# A nanobody on the helix-and-loop face of a RelE/ParE toxin

## The surface to be covered

The surface we look at is a patch of helices edged by a loop. It belongs to a type II toxin-antitoxin system toxin of the RelE/ParE family, from Sutterellaceae, and our chain may be just one domain of it. Toxins of this family are normally held in check by a partner antitoxin. Our binder is a nanobody, a single antibody domain that reaches its target with three loops, CDR1, CDR2 and CDR3.

Everything here, structures and binding effects alike, comes from a prediction model: presumably reasonable guesses, not measurements.

Target: MRIRSVRHKGLKKFIQTGDTSGIRSADAEKLVHILIELICVPLPLLKRSRQIHEILEKRKHKLSNRKYAISVSASWRLVFIQDGETGDIIDLDYVQYH

Starting nanobody: QVQLVESGGGLVQAGGSLRLSCAASGFTLRILPVYWYRQAPGKEREWVAAIYAIGNYAEYADSVKGRFTISRDNAKNTVYLQMNSLKPEDTAVYYCYVDFLRDYWGQGTQVTVSA

Folding the sequences together gives this model.
């Protein structure tokens, strides 16, 4: 999947430059592997090897869009929207859940 | 600032070889796919080759399969295109390309293959 937008500034810098100062350094290697897979592996195949949760939204800009979360660590996740027409990743985010 | 800079173009006789380089600055090539495109005079820009971070998997246009090899050196933040058995129809400006948030194109390097 192509990445069209990134919400988290530290994650954006990490993907672009490899600079870990805006993410948890302990997550850096896991993020590299997950990001390579998101870009290179079709989402249906990736769901077989990773725990990916669809997030149901009551209001969508586009009805065909689907929102997903992938665990990075115990409390940190990657969250993104897959565009229903292009299949591209939009609003990629790196969030902590409690 | 993000830049992609191609080099290694030149004039070569048919049957010869060239190695193109795409060096990135302000930008890491560790995660993202890298593409080579080319544009001949009066023609549309066409895809030539791609390299992906997973397993360094590579893909090629049918017109260059078996003659061109794409490779990646993450330590040098550089992608290469080894072009062998060059033909006059390979004459073009060669561009490297990365797609992350927006399109990033290099300025291009001229390859001219004489008969």
């Amino acid at each position: 999947m192509r990445i069209r937008s990134v919400r988290h500034k530290g994650l954006k810098k990490f993907i672009q430059t490899g600079d870990t100062s805006g993410i948890r350094s302990a997550d850096a290697e896991k993020l590299v592997h997950i990001l390579i897979e998101l870009i290179c592996v079709p989402l249906p195949l990736l769901k077989r090897s990773r725990q990916i949760h669809e997030i149901l939204e009551k209001r969508k800009h586009k009805l065909s869009n689907r929102k997903y979360a992938i665990s990075v660590s115990a409390s940190w996740r990657l969250v993104f929207i897959q565009d229903g027409e292009t299949g591209d990743i939009i609003d990629l985010d790196y969030v902590q859940y409690h | 600032q993000v830049q992609l800079v191609e080099s290694g173009g030149g004039l070569v006789q048919a049957g010869g070889s060239l190695r193109l380089s795409c060096a990135a600055s302000g930008f890491t090539l560790r995660i993202l796919p890298v593409y080579w495109y080319r544009q001949a005079p009066g023609k549309e820009r066409e895809w030539v080759a791609a390299i992906y971070a997973i397993g360094n998997y590579a893909e090629y246009a049918d017109s260059v399969k078996g003659r061109f090899t794409i490779s990646r050196d993450n330590a040098k933040n550089t992608v290469y295109l080894q072009m062998n058995s060059l033909k006059p129809e390979d004459t073009a400006v060669y561009y490297c390309y990365v797609d992350f948030l927006r399109d990033y194109w290099g300025q291009g390097t001229q390859v001219t293959v004489s008969a």

Residues are counted straight along each chain, not by an antibody numbering scheme.

On the target, the helices offer a greasy strip, Val32, Leu35, Ile36 and Ile39, with Glu29 at one end and Cys40 at the other. Nearby sit Lys12, Ile15 and Gln16. The loop adds Arg2, Ile3, Arg4, Ser5 and Val6, so it is both oily and positively charged.

In the starting model, the binder's CDR1 lies along the greasy strip, CDR2 covers Ile36 and Cys40, and CDR3 reaches the loop. This is our first working design, and each mutant is compared with the working design of its moment.

## The tip of CDR3 and the middle of CDR1

We begin at the tip of CDR3 with p.Phe100Asn. Binder Phe100 nestles among target Ile3, Val6, Ile15 and Gln16. Assuming the binder acquires this swap, the complex is predicted to be less stable, and the working design stays. Asn100 keeps only Gln16, and the neighboring Leu101 loses its backbone hydrogen bond with Ile3. The likely reason is that a small polar side chain poorly replaces an aromatic ring among oily residues.

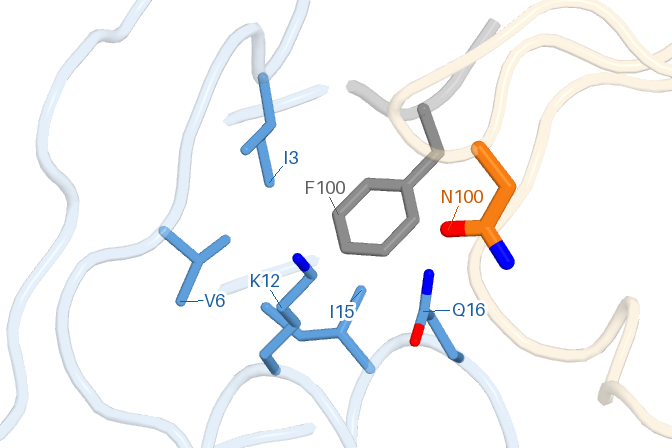
Close-up of p.Phe100Asn with target residues Ile3, Val6, Lys12, Ile15 and Gln16; the old side chain is gray, the new one orange and the target blue. These views use one predicted model apiece and draw its polar contacts as dashes; a bond that most other predictions lack is treated as absent in the text.

The next mutant pairs two swaps, p.Ile31Met/p.Phe100Trp. In CDR1, Ile31 sits against target Val32, Leu35 and Ile36; Phe100 we have just met. Predicted binding after the pair is about the same, so the working design is unchanged. Met31 keeps its old partners and adds Phe14 and Ile15. Trp100 gives up Val6 but gains a hydrogen bond to Gln16. Both new side chains remain large and largely nonpolar, which probably explains the tie.

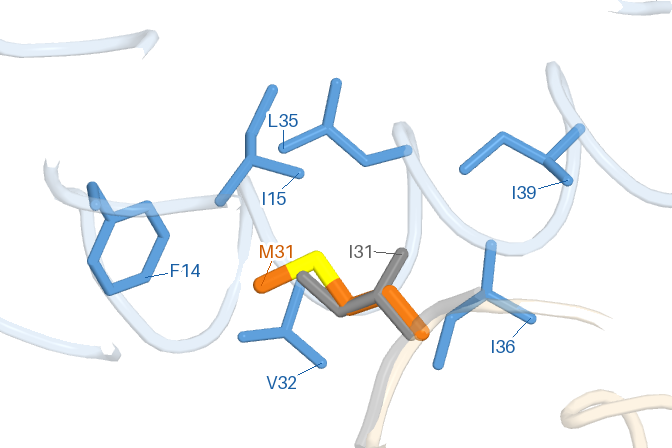
Close-up of p.Ile31Met, from the double mutant, with target residues Phe14, Ile15, Val32, Leu35, Ile36 and Ile39.

One step back along CDR1 is Arg30, which forms a salt bridge with target Glu29 and rests on Val32. The swap is p.Arg30Lys, positive for positive. Looking at it, the predicted binding verdict is unfavorable, and we keep what we had. Lys30 loses the salt bridge and only grazes Val32. Charge alone, it seems, does not do arginine's job here; the larger side chain appears to matter too.

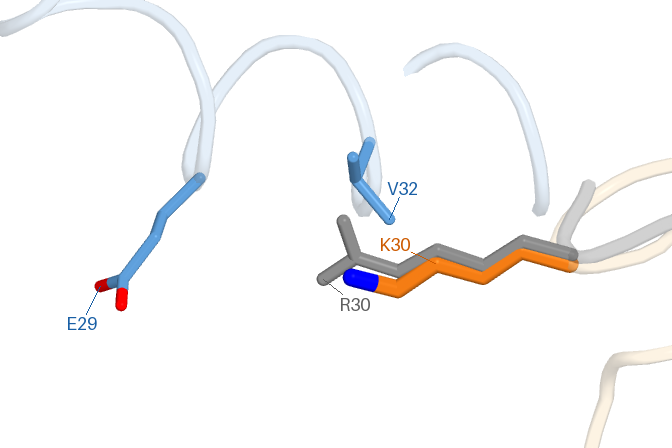
Close-up of p.Arg30Lys with target residues Glu29 and Val32.

Now Ile31 again, by itself: p.Ile31Ala trims the side chain that meets Val32, Leu35 and Ile36. When this swap is applied, contact with the target should weaken greatly, and the mutant is set aside. The model no longer settles on a reliable placement of the binder. Alanine is probably too small to fill the space over the greasy strip.

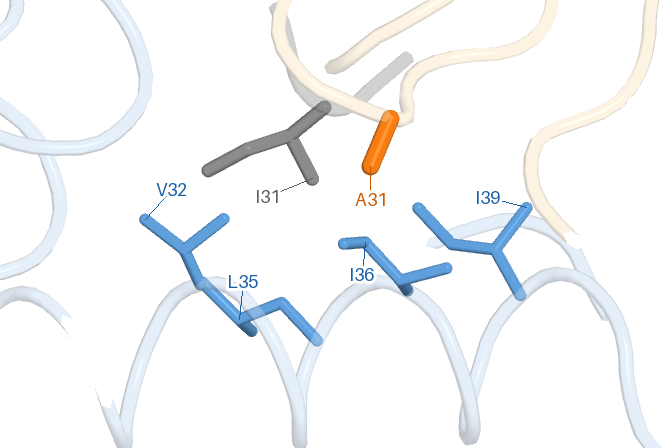
Close-up of p.Ile31Ala with target residues Val32, Leu35, Ile36 and Ile39.

## CDR2 meets the helix

The next mutant reaches into CDR2: p.Ile54Leu/p.Phe100Tyr. Ile54 covers target Ile36 and Cys40, while Phe100 still holds its place between loop and helix. Assuming the binder acquires both, the complex is predicted to be more stable, and this becomes the working design. Leu54 keeps the same two partners. Tyr100 keeps Ile3, Ile15 and Gln16, loses Val6, and adds a hydrogen bond to Gln16. Ile31 also reaches Ile15 and Ile39, while Leu101 lets go of Lys12. Tyrosine's ring with a polar end suits this mixed spot, though the pair was never split, so neither swap can claim the gain.

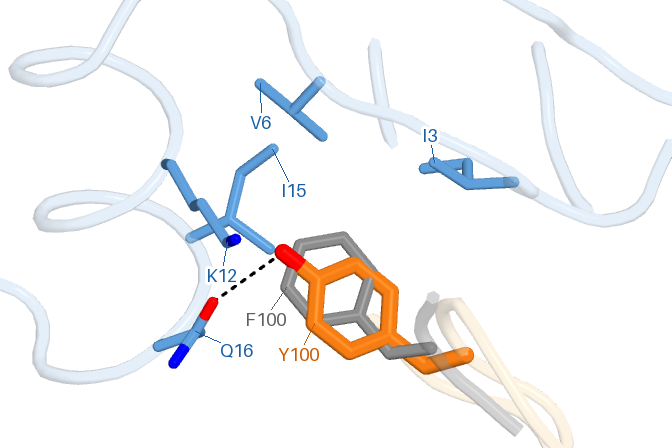
Close-up of p.Phe100Tyr, from the double mutant, with target residues Ile3, Val6, Lys12, Ile15 and Gln16.

From here the working design carries Leu54 and Tyr100. Back in CDR1 we try p.Thr28His/p.Pro33Gly. Thr28 shares a backbone-to-backbone hydrogen bond with target Gln16 and touches Thr17; Pro33 sits against Ile39. Predicted binding after the pair is much weaker, so neither swap is kept. No dependable docking remains to read contacts from. Glycine has no side chain to offer Ile39 and histidine is bulkier than threonine, but we cannot tell which swap does the damage.

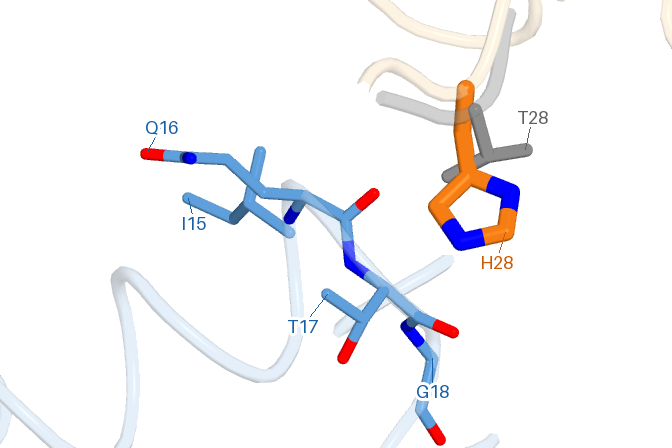
Close-up of p.Thr28His, laid onto the earlier design's pose, with target residues Ile15, Gln16, Thr17 and Gly18.

## The charged edges

Return to Arg30, this time with p.Arg30Leu. In the present working model Arg30 leans on Val32, and its salt bridge with Glu29 is not a steady feature. Looking at this swap, the predicted verdict is strongly unfavorable, and arginine stays. Leu30 scarcely meets Val32, and at the far side Asp99 loses its salt bridge with Arg4. Leucine brings neither arginine's charge nor its reach, which is the probable cause.

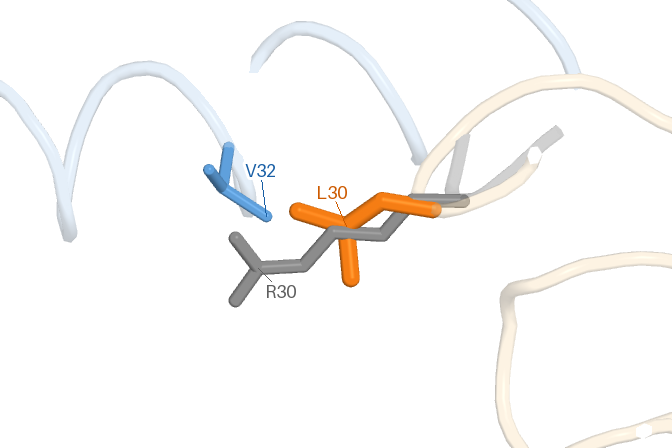
Close-up of p.Arg30Leu with target residue Val32.

That brings us to Asp99 itself, in CDR3, which forms salt bridges with target Arg2 and Arg4. The mutant is p.Asp99Leu/p.Tyr100Leu, which also replaces the ring lying against Ile3, Ile15 and Gln16. When both are applied, contact with the target should weaken severely; the working design holds. The predicted complex loses its definition. Leucine cannot answer two arginines with a negative charge, a plausible part of the story, but the two swaps are not separated.

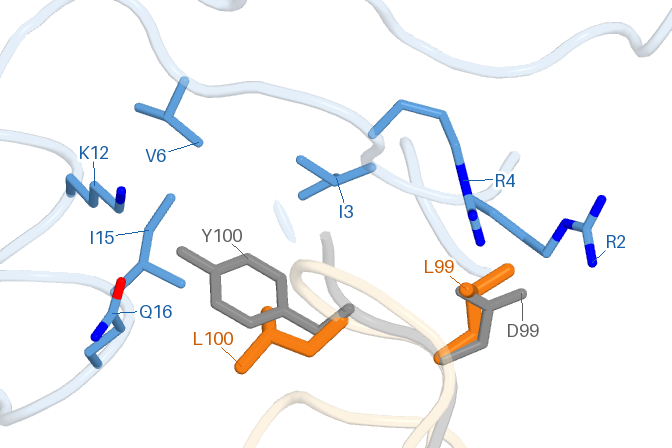
Close-up of p.Asp99Leu/p.Tyr100Leu, laid onto the earlier design's pose, with target residues Arg2, Ile3, Arg4, Val6, Lys12, Ile15 and Gln16.

Next, a quieter position. Leu32 in CDR1 has only a glancing contact with target Ile39, and the swap is p.Leu32Ser. Assuming the binder acquires it, the complex is predicted to be far less stable, and we leave leucine in place. The model finds no trustworthy pose. So slight a contact does not explain so large a loss; perhaps leucine helps hold the loop in shape, but that is a guess.

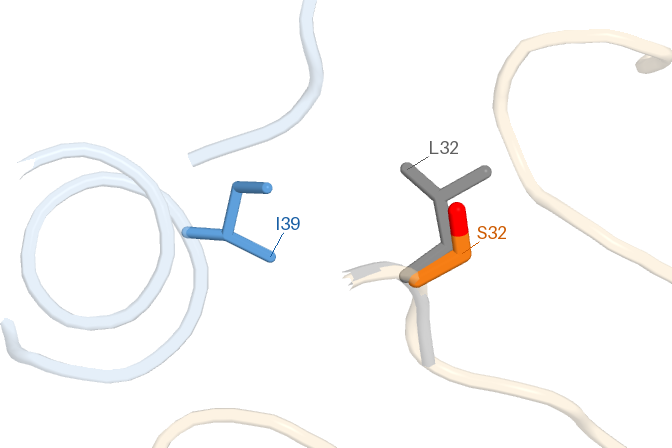
Close-up of p.Leu32Ser, laid onto the earlier design's pose, with target residue Ile39.

## Both ends of the loops

The next mutant, p.Phe27Leu/p.Leu101Arg, touches the start of CDR1 and the far side of CDR3. Phe27 rests on target Gln16. Leu101 makes a backbone-to-backbone hydrogen bond with Ile3 and sits on Ser5. Predicted binding after the pair is much weaker, and both swaps are dropped. The interface cannot be placed with confidence. Arg101 brings positive charge to a neighborhood that already holds Arg4 and Lys12, so repulsion is a fair suspicion, though Leu27 may share the blame.

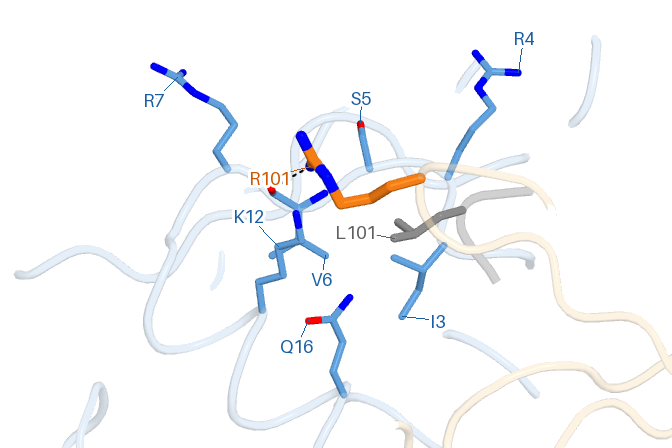
Close-up of p.Leu101Arg, from the double mutant, with target residues Ile3, Arg4, Ser5, Val6, Arg7, Lys12 and Gln16.

Now both charged positions at once: p.Arg30Val/p.Asp99Glu. Arg30 lies on Val32, and Asp99 pairs with Arg2 and Arg4. Looking at the pair, the predicted verdict is heavily unfavorable, and the working design stands. Again no clear binding pose emerges. Valine removes the positive charge and much of the length at position 30, in keeping with what lysine and leucine show there. Glutamate keeps its charge but is longer, and its own effect stays unknown.

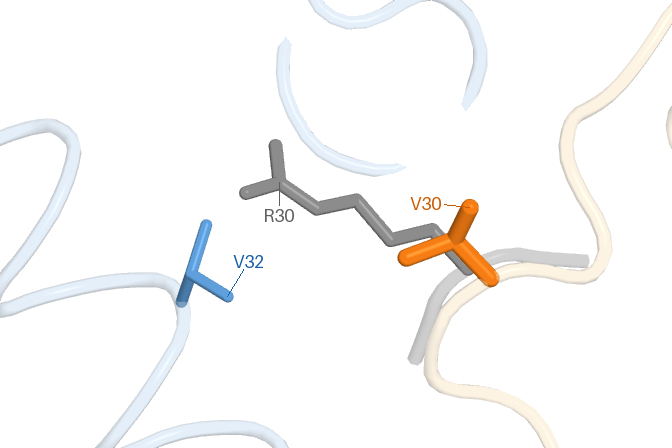
Close-up of p.Arg30Val, from the double mutant and laid onto the earlier design's pose, with target residue Val32.

## Position 100 with its neighbors

Consider p.Thr28Ala/p.Tyr100Arg. Thr28 holds Gln16 through its backbone and touches Thr17; Tyr100 lies on Ile3, Ile15 and Gln16, with a hydrogen bond to Gln16. When the two are applied, contact with the target should weaken drastically, and neither goes forward. The model offers no settled arrangement. Arg100 trades an aromatic ring for a positive charge near Arg2 and Arg4, a likely liability, but Ala28 changes too.

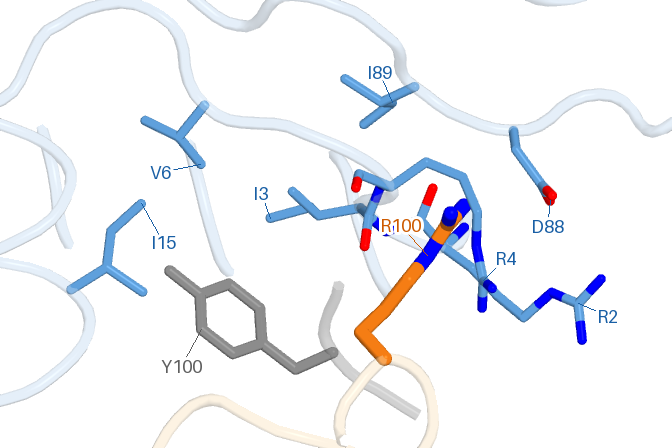
Close-up of p.Tyr100Arg, from the mutant with p.Thr28Ala and laid onto the earlier design's pose, with target residues Arg2, Ile3, Arg4, Val6, Ile15, Asp88 and Ile89.

The same arginine appears with a different companion in p.Leu54Val/p.Tyr100Arg. Leu54 covers Ile36 and Cys40, and Tyr100 is as before. Assuming the binder acquires both, the complex is predicted to be far less stable, and the working design is untouched. The pose is once more unreliable. Arginine is what the two mutants share, so its charge draws suspicion. Still, valine is shorter than leucine, and neither swap stands alone.

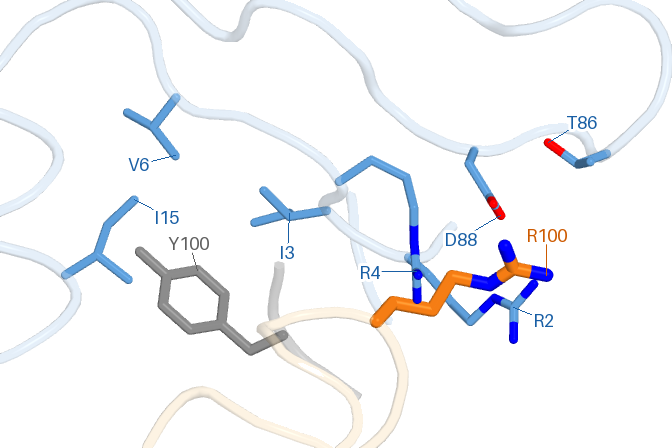
Close-up of p.Tyr100Arg, from the mutant with p.Leu54Val and laid onto the earlier design's pose, with target residues Arg2, Ile3, Arg4, Val6, Ile15, Thr86 and Asp88.

## The start of CDR1, and Ile31 once more

Phe27 now changes by itself: p.Phe27Met, at the residue resting on Gln16. Predicted binding after the swap is stronger, and Met27 joins the working design. Curiously, Met27 itself hardly meets Gln16. The gains lie nearby: Gly26 makes a hydrogen bond to Gln16 through its backbone, and Tyr100 touches Val6 and bonds to the backbone of Lys12, while Ile31 loses Ile39. Perhaps the more flexible methionine lets its neighbors settle closer.

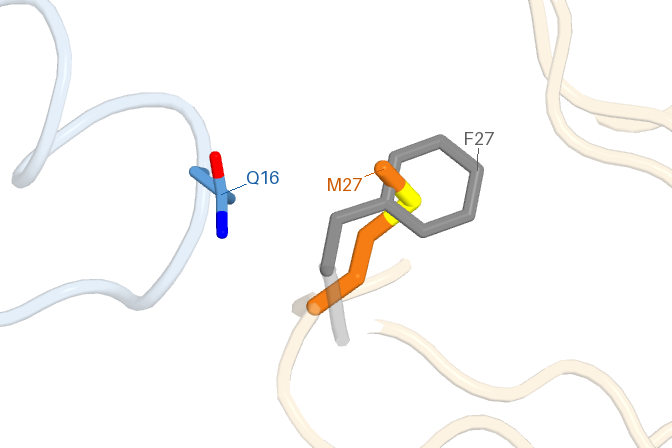
Close-up of p.Phe27Met with target residue Gln16.

The mutant p.Gly26Ser/p.Tyr104Lys starts with that Gly26, whose backbone bonds to Gln16. Tyr104, in CDR3, has no lasting contact with the target. Looking at the pair, the predicted verdict is very unfavorable, and both are rejected. No firm pose is left. Serine adds a side chain where glycine has none, which may disturb a tight spot, but the contacts do not tell us which swap matters.

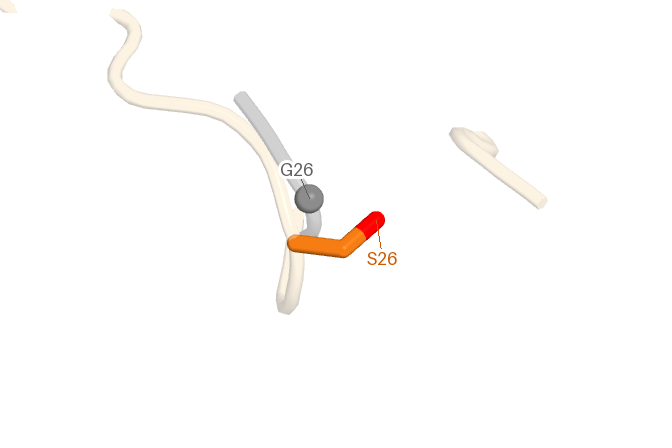
Close-up of p.Gly26Ser, laid onto the earlier design's pose, where no target residue is close enough to be drawn.

Ile31 comes up again with p.Ile31Phe, over Val32, Leu35 and Ile36. When it is applied, contact with the target should weaken, so isoleucine remains. Phe31 meets Phe14, Ile15 and Val32 but gives up Leu35 and Ile36. The rigid ring probably fits this part of the strip less well than a slimmer chain.

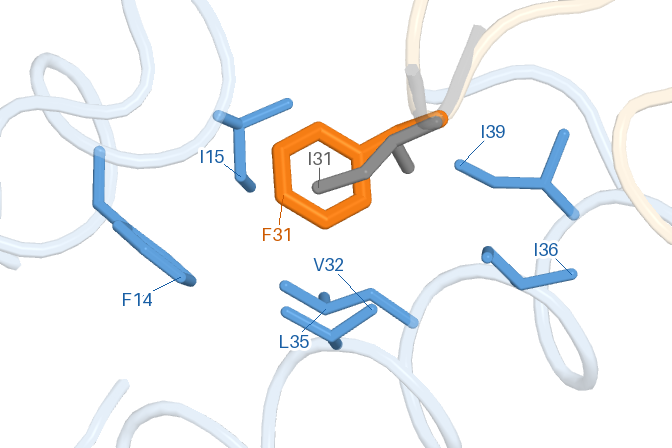
Close-up of p.Ile31Phe with target residues Phe14, Ile15, Val32, Leu35, Ile36 and Ile39.

The best design overall is therefore the start plus p.Phe27Met/p.Ile54Leu/p.Phe100Tyr, predicted to bind better than the start.

Final nanobody: QVQLVESGGGLVQAGGSLRLSCAASGMTLRILPVYWYRQAPGKEREWVAAIYALGNYAEYADSVKGRFTISRDNAKNTVYLQMNSLKPEDTAVYYCYVDYLRDYWGQGTQVTVSA

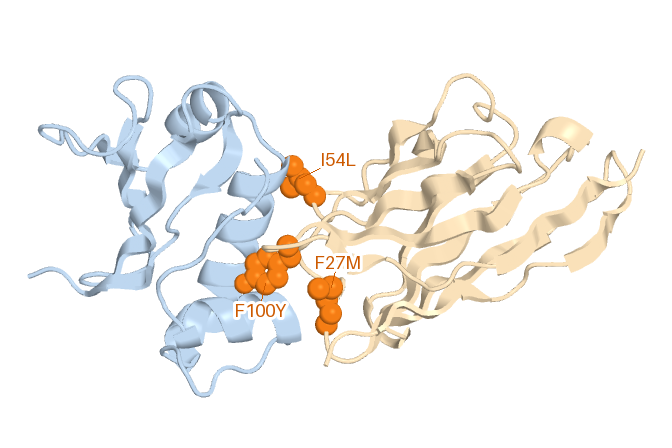
The whole final complex, with the target in pale blue, the binder in pale orange, and the side chains that differ from the start as orange spheres.

## What this target wants from a binder

The predictions favor a mid-sized, flexible or branched nonpolar side chain at position 31, over Val32, Leu35 and Ile36. Isoleucine serves well, alanine is too small, and phenylalanine loses part of the strip; methionine is tolerated alongside Trp100.

At position 30 they favor arginine, near Glu29 and Val32. Lysine falls short and leucine does far worse.

At position 100 they favor a large aromatic, ideally with a polar edge, between Ile3, Ile15 and Gln16. Asparagine is a poor substitute, and arginine is best avoided, though it was only seen in company.

Asp99 looks worth keeping opposite Arg2 and Arg4, and Leu101 beside Ile3, but neither was tested alone. Leucine at 54 suits Ile36 and Cys40, with the same caution. Methionine at 27 is favored by itself, apparently through its neighbors. And Leu32 is a reminder that a residue with little direct contact can still matter a great deal to the predicted complex.